The target was an anti-sigma factor antagonist from Spirochaetales, possibly a single domain of that protein, and the binder was a nanobody (VHH) of 113 residues. All structures and binding effects described here came from computation, not from experiment.

Target sequence: MELKIRKQGEIYIIDVSGDMDLYNTNQLKELFMKMLAKNIERFIINLENVSYIDSSGVGTLINIFSTVKQKNLKFYLANVHGTTKKVLELTKLMGFFPIAPSVEEALGAMQ

Starting nanobody sequence: DVQLQASGGGSVQAGGSLRLSCVASQNIVSRYIWGWYRQVPGSQRERVALIVADFIEYAGSVEGRFTISRDNAKNSIYLQMNNLKPEDSAVYYCRAFLRRDYWGQGTQVTVSS

This is the structural model for those sequences.
Amino acid sequence: MELKIRKQGEIYIIDVSGDMDLYNTNQLKELFMKMLAKNIERFIINLENVSYIDSSGVGTLINIFSTVKQKNLKFYLANVHGTTKKVLELTKLMGFFPIAPSVEEALGAMQ
Amino acid sequence: DVQLQASGGGSVQAGGSLRLSCVASQNIVSRYIWGWYRQVPGSQRERVALIVADFIEYAGSVEGRFTISRDNAKNSIYLQMNNLKPEDSAVYYCRAFLRRDYWGQGTQVTVSS
């Protein structure tokens, strides 16, 4: 798993690349917790380059979003596709997350 | 290929309890998304419980009465059903899903008033 942070105004974008699974998903959670400690309040998780996700990966996304909701912060998933999309559709979790088709659209929705 | 074996169904009086079990033939419990579903004849399958890692969700009609759990060491998922009602009567199916979609064969639950 590779993680890259971008900033647009006060909105922070986490670009996730590779696999999201039980071996690596803690890296994303740890980065998110560090960003919270720096008082970051607006997050986009960009899944464009995610090739595989397991239940631990989905569980991490759920945990992050639940934390954001509890703290009344702003959050979007962007570029949900492939296996990730199939998993969220079959579990009926597509409606659980705020989802945008692109990072640009997520940025627009958070203005 | 993965086989799911569901068991623990039966007949009980209203207010009773049952515990359903689902055993996987391979060690997939920690990676797959799991659910319990039920179906009465003539209706679509209804999801009653979902477990994704540590995240658990219940249908509103069973929340507070049903508990989903897992035991990774035993390759097993459970559904504890308390305070059963006649409207809970159905065939109950376990499901494991990730890249593949596996269903157990079902186990009948019958609750008499």

Residues are numbered sequentially along each chain, without an antibody numbering scheme. The starting design sat across a helical surface of the target and its neighboring loops. In CDR1, Arg31 formed a salt bridge with target Asp54 and lay against target Leu22 and Tyr23. The backbones of binder Ser30 and Arg31 hydrogen-bonded to target Ser55, while binder Ile33 rested on target Ser55 and Thr91.

In CDR2, Val52 met target Ser55, Val58 and Ile62, and binder Phe55 met target Ile62 and Phe96. CDR3 placed Phe97 against target Leu90 and Thr91, Leu98 against target Asp54, and Arg99 against target Tyr52. Framework residue Arg47 added a hydrogen bond to the backbone of target Thr91. Each variant was built on, and compared with, the current lead, which at first was this design.

## Variant 1: Ile33Leu/Leu98Phe

Ile33Leu/Leu98Phe scored far below the starting design and was dropped. Binder Ile33 had rested on target Ser55 and Thr91, and binder Leu98 on target Asp54, but the variant could not be placed reliably on the target. Both mutations preserved hydrophobicity while changing shape, one moving a branch point and the other adding a ring. A poorer steric fit was plausible, although it could not be assigned to either position.

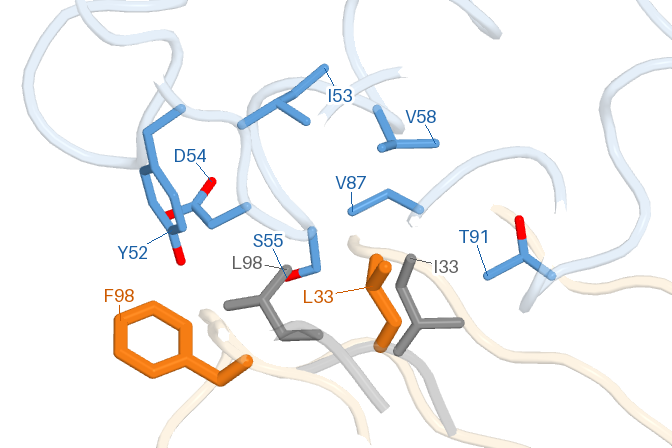
Ile33Leu/Leu98Phe near target Asp54, Ser55 and Thr91, with old side chains in gray, new ones in orange and target residues in blue. In every panel, a dashed line is a polar contact in that particular model; the text follows the consensus of the predictions, so the two can differ.

## Variant 2: Leu98Trp

With Leu98Trp, predicted binding was weaker, and the starting design remained the lead. The original CDR3 leucine had lain against target Asp54, whereas the tryptophan variant had no dependable pose. The indole ring may have been too large for a position so close to this target loop.

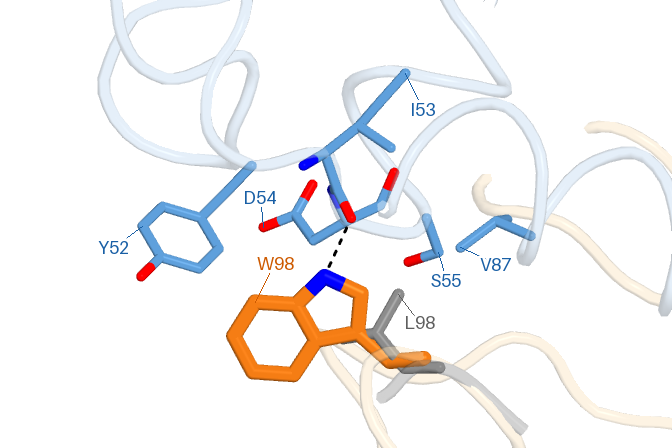
Leu98Trp with target Tyr52, Ile53, Asp54, Ser55 and Val87.

## Variant 3: Arg31Asn/Arg99Ala

The pair Arg31Asn/Arg99Ala produced a large predicted loss and was not kept. Binder Arg31 had paired with target Asp54 and covered target Leu22 and Tyr23, while binder Arg99 had leaned on target Tyr52. No trustworthy complex emerged for the variant. Both replacements were shorter and uncharged, so lost reach and lost charge were reasonable explanations, but the share of each mutation was unknown.

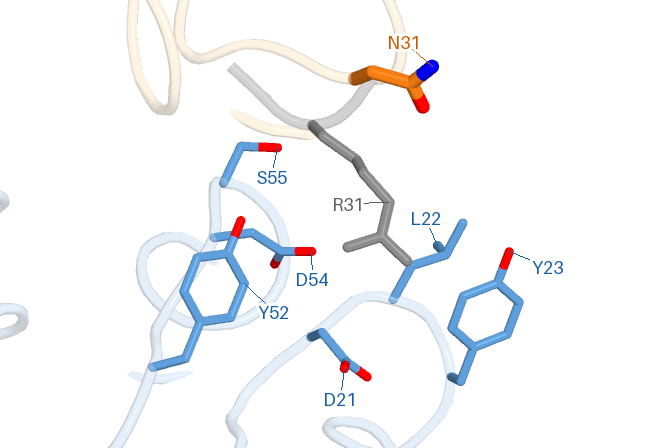
Arg31Asn with target Asp21, Leu22, Tyr23, Tyr52, Asp54 and Ser55.

## Variant 4: Arg99Tyr

On its own, Arg99Tyr was predicted to be highly damaging, and it was discarded. The CDR3 arginine had lain along target Tyr52, and with tyrosine in its place the binding mode became uncertain. Arginine offers an aromatic ring both a flexible chain and a flat, positively charged end, a combination that a rigid, neutral side chain may have been unable to reproduce.

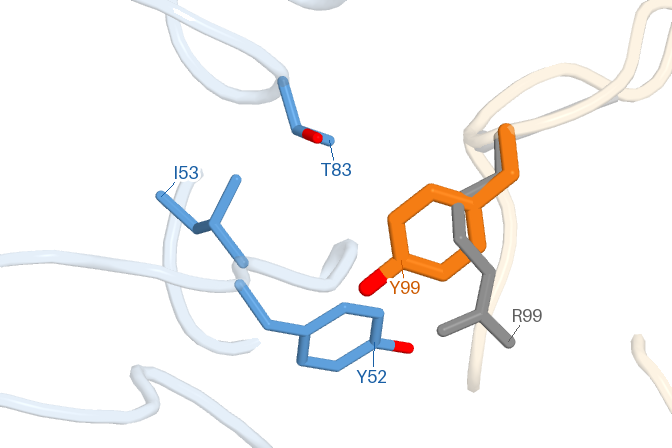
Arg99Tyr, laid onto the earlier design's pose, with target Tyr52, Ile53 and Thr83.

## Variant 5: Ala53Gly

Ala53Gly scored above the starting design and became the current lead. In CDR2, the alanine had only grazed target Ser55, Ser56 and Gly59. The glycine instead hydrogen-bonded to target Ser55 through its backbone, including a link between the two main chains. Meanwhile, binder Ser30 and Arg31 gave up some backbone hydrogen bonding to that serine. Removing the methyl group probably let CDR2 approach the helix more closely, or adopt a backbone geometry better suited to it.

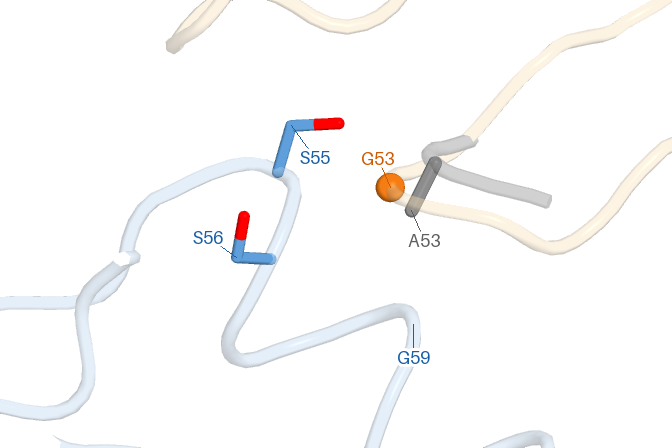
Ala53Gly with target Ser55, Ser56 and Gly59.

## Variant 6: Phe97Met

The modelled interaction became much stronger with Phe97Met, which was carried forward alongside Ala53Gly. The CDR3 methionine touched the same target residues as the phenylalanine had, Leu90 and Thr91. New contacts appeared in CDR1, where binder Arg31 gained a salt bridge with target Asp21 and packing against target Tyr23 and Asp54. A slimmer, more flexible hydrophobic side chain may have fitted the helix better and allowed the whole nanobody to settle.

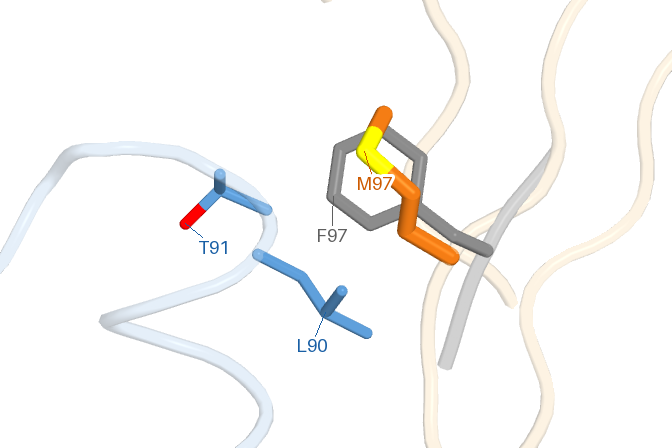
Phe97Met with target Leu90 and Thr91.

## Variant 7: Phe55Tyr

Phe55Tyr was predicted to be tolerated, scoring about level with the current lead, and was not adopted. In the lead, this CDR2 ring lay against target Ile62, and the tyrosine did the same. The added hydroxyl found no evident partner, consistent with a contact that depended mainly on the nonpolar ring.

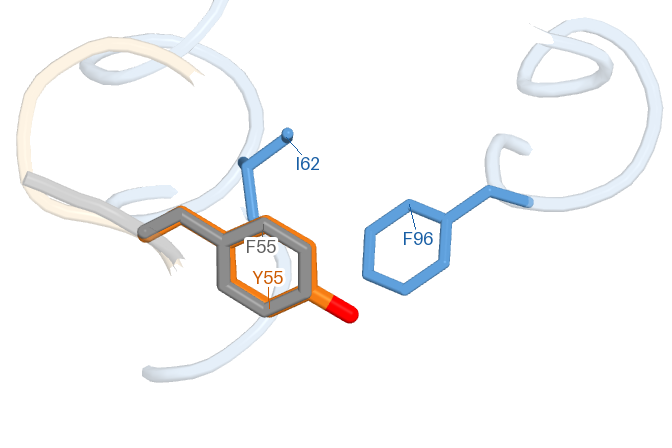
Phe55Tyr with target Ile62 and Phe96.

## Variant 8: Tyr32Asn/Arg95Val

Predicted binding was far weaker for Tyr32Asn/Arg95Val, so the lead was unchanged. Tyr32, in CDR1, had hydrogen-bonded through its backbone to target Ser55, and Arg95, in CDR3, had only brushed target Leu90. The variant yielded no reliable pose. These modest direct contacts did not explain so large an effect. Either side chain might have supported the shape of the binding loops, but the mutations were not separated.

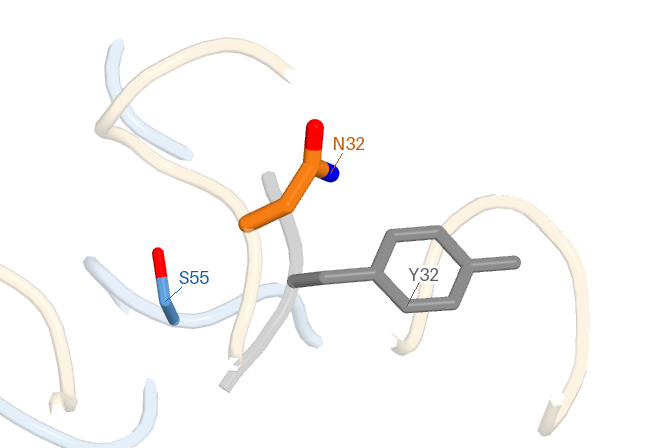
Tyr32Asn with target Ser55.

## Variant 9: Val52Arg

Val52Arg fell far below the current lead and was set aside. The CDR2 valine had nestled against target Val58 and Ile62, and the arginine variant could not be docked with confidence. A long, charged side chain was probably a poor match for this close, nonpolar contact, where it would need extra room and could be deprived of water.

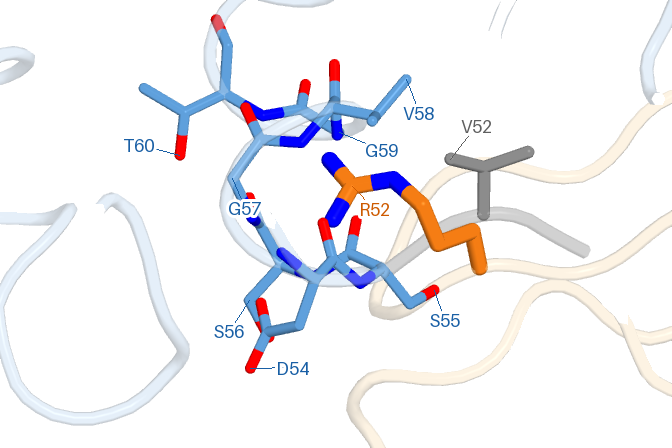
Val52Arg, laid onto the earlier design's pose, with the target segment from Asp54 to Thr60.

## Variant 10: Val52Leu

At the same position, Val52Leu gave a large predicted loss and was not retained. The leucine kept the contacts with target Val58 and Ile62 and also reached target Ser55. Elsewhere, binder Arg95 gained a hydrogen bond to the backbone of target Leu90, but binder Arg31 lost its packing on target Tyr23, and binder Arg99 lost its contact with target Thr83. Together with the arginine result, this suggested a tight limit on size at binder position 52, where even one extra carbon might shift the other loops.

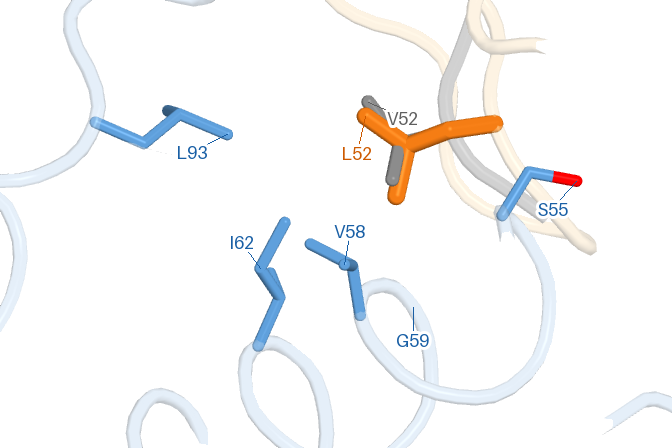
Val52Leu with target Ser55, Val58, Gly59, Ile62 and Leu93.

## Variant 11: Asp101Phe

Asp101Phe made the modelled interaction much weaker and was rejected. Both the CDR3 aspartate and its replacement lay against target Leu90, so the contacts did not account for the result. Although phenylalanine would seem the more natural partner for a leucine, the aspartate may have helped to hold CDR3 in shape.

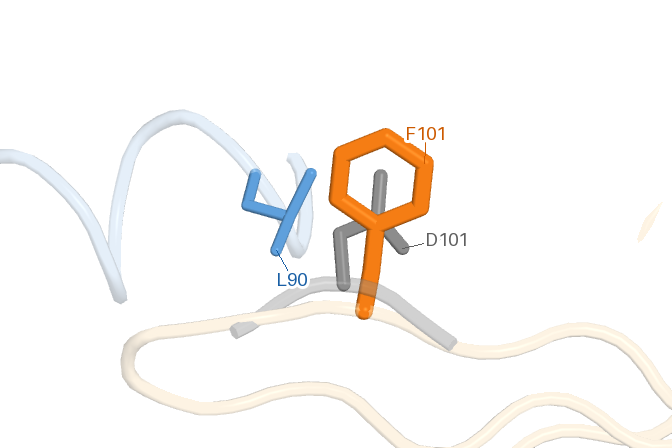
Asp101Phe with target Leu90.

## Variant 12: Arg31Leu

The Arg31Leu variant scored below the current lead, which therefore stood. In the lead, binder Arg31 formed salt bridges with target Asp21 and Asp54 and lay against target Leu22, Tyr23 and Asp54. Leucine preserved only the main-chain hydrogen bond with target Ser55. This acidic, partly aromatic patch appeared to favor a side chain that was both long and positively charged.

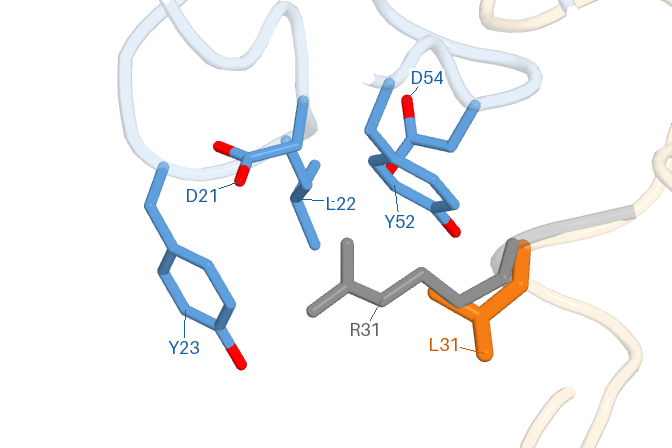
Arg31Leu with target Asp21, Leu22, Tyr23, Tyr52 and Asp54.

## Variant 13: Leu50Glu/Arg95His

Together, Leu50Glu/Arg95His were predicted to be strongly damaging, and neither was kept. Leu50, in CDR2, had made only marginal contact with target Thr91, as had binder Arg95 with target Leu90. The variant's placement was unresolved. Introducing a negative charge beside a largely nonpolar surface could have been costly, as could shortening the arginine. Both variants that altered Arg95 fared poorly, but each carried a second mutation, leaving its role unproven.

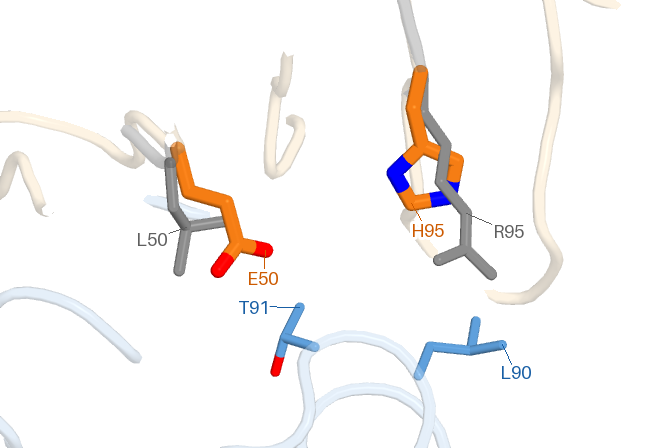
Leu50Glu/Arg95His, laid onto the earlier design's pose, with target Leu90 and Thr91.

## Variant 14: Gly53Ile

Gly53Ile brought a predicted loss, and glycine was retained. The isoleucine pressed against target Ser55 and Ser56, but the backbone hydrogen bonds made by the glycine disappeared. Binder Ser30 and Arg31 regained backbone bonding to target Ser55, and binder Leu50 reached target Leu93. However, binder Tyr32 lost its bond to target Ser55, and binder Arg31 lost packing on target Tyr23 and Asp54. As with the original alanine, a side chain here seemed to hinder the close approach of the CDR2 backbone.

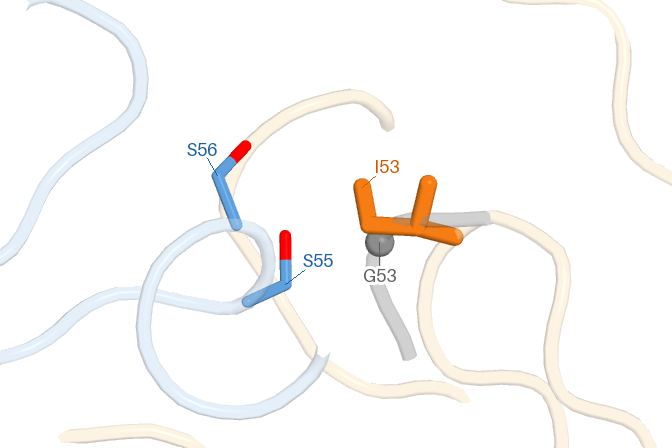
Gly53Ile with target Ser55 and Ser56.

## Variant 15: Tyr32Lys/Leu98Ile

For Tyr32Lys/Leu98Ile, predicted binding was much weaker, and the lead stayed in place. Binder Tyr32 had provided a backbone hydrogen bond to target Ser55, while binder Leu98 by this stage touched target Tyr52, Asp54 and Val87. No convincing pose was obtained. Replacing the CDR1 ring with a charged chain, or moving the branch point of the CDR3 side chain, could each have disturbed the fit.

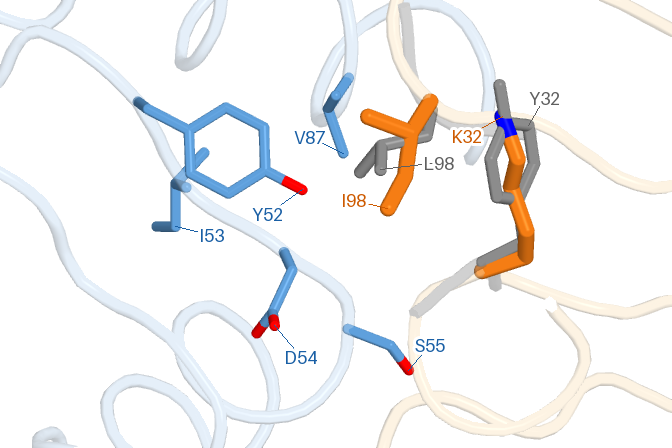
Tyr32Lys/Leu98Ile, laid onto the earlier design's pose, with target Tyr52, Ile53, Asp54, Ser55 and Val87.

## Variant 16: Leu98Asp

Leu98Asp scored far below the current lead and was not carried forward. Where the leucine had fitted against target Tyr52, Asp54 and Val87, the aspartate only skimmed target Val87 and Leu90. Binder Arg31 also lost its packing on target Tyr23. The mutation removed nonpolar surface and put a negative charge near target Asp54, both probably unfavorable. Taken with the tryptophan result, this pointed to a preference for a medium-sized hydrophobic residue.

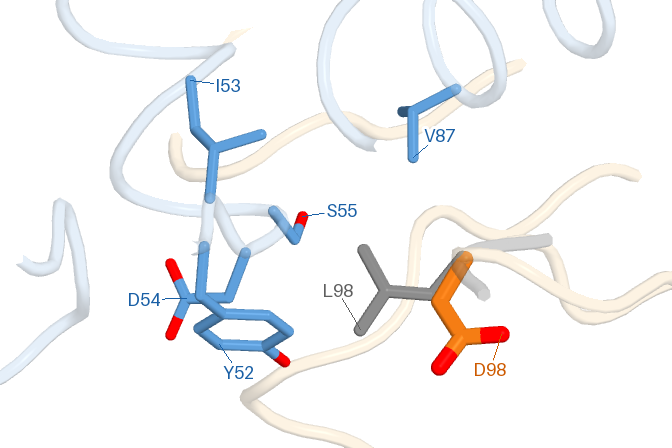
Leu98Asp with target Tyr52, Ile53, Asp54, Ser55 and Val87.

## Variant 17: Ser30Leu/Phe55Trp

Ser30Leu/Phe55Trp was predicted to be advantageous and became the current lead. At binder position 30, serine and leucine alike made only slight contact with target Ser55 and Ser56. At binder position 55, the phenylalanine had rested on target Ile62, whereas tryptophan extended across target Ile62, Leu93 and Phe96. Wider coverage of this hydrophobic patch was a plausible source of the gain, but neither mutation was tested alone, so the credit belonged to the pair.

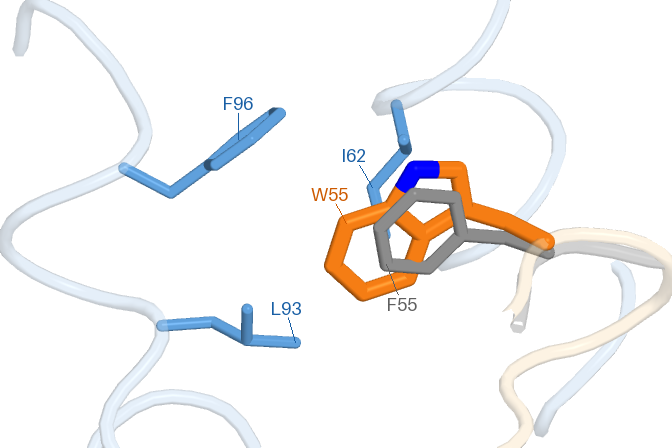
Phe55Trp with target Ile62, Leu93 and Phe96.

## Final design and target preferences

The best design overall carried Ser30Leu/Ala53Gly/Phe55Trp/Phe97Met. It scored far above the starting design, and its interface was modelled with confidence.

Final nanobody sequence: DVQLQASGGGSVQAGGSLRLSCVASQNIVLRYIWGWYRQVPGSQRERVALIVGDWIEYAGSVEGRFTISRDNAKNSIYLQMNNLKPEDSAVYYCRAMLRRDYWGQGTQVTVSS

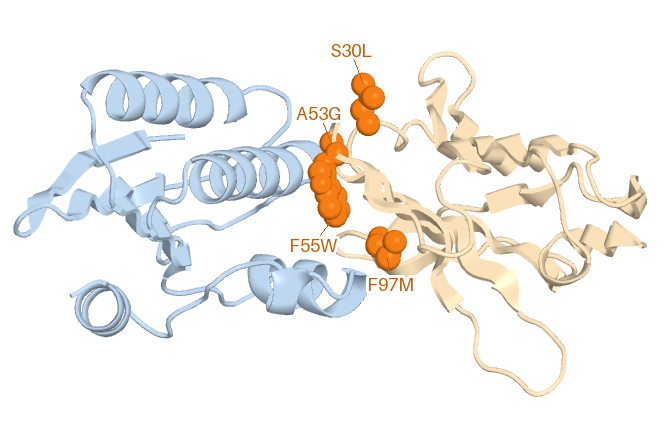
The final complex, with the target in pale blue, the binder in pale orange and the side chains that differ from the start as orange spheres.

The predictions favored close backbone contact with target Ser55, supplied by binder Arg31, Tyr32 and Gly53, with glycine preferred to alanine or isoleucine at position 53. On the loop side of the site, they favored a long, positive side chain at binder position 31, facing target Asp54, Leu22 and Tyr23. They also favored arginine at binder position 99, against target Tyr52, and leucine at binder position 98, beside target Asp54.

The helical surface called for nonpolar side chains matched to the available space. Compact valine suited binder position 52, against target Val58 and Ile62, and flexible methionine suited position 97, against target Leu90 and Thr91. Binder position 55 accepted each aromatic residue tried, with tryptophan, introduced alongside Leu30, covering target Ile62, Leu93 and Phe96. Binder Ile33 and Arg47 remained in contact with target Thr91, although neither was varied alone.

The changes to avoid, according to the predictions, were added bulk at binder positions 52 and 53, a large ring or a negative charge at 98, loss of arginine at 31 or 99, and phenylalanine in place of Asp101. Changes at binder positions 32, 33, 50 and 95 warranted caution, having been tried only within pairs that scored poorly.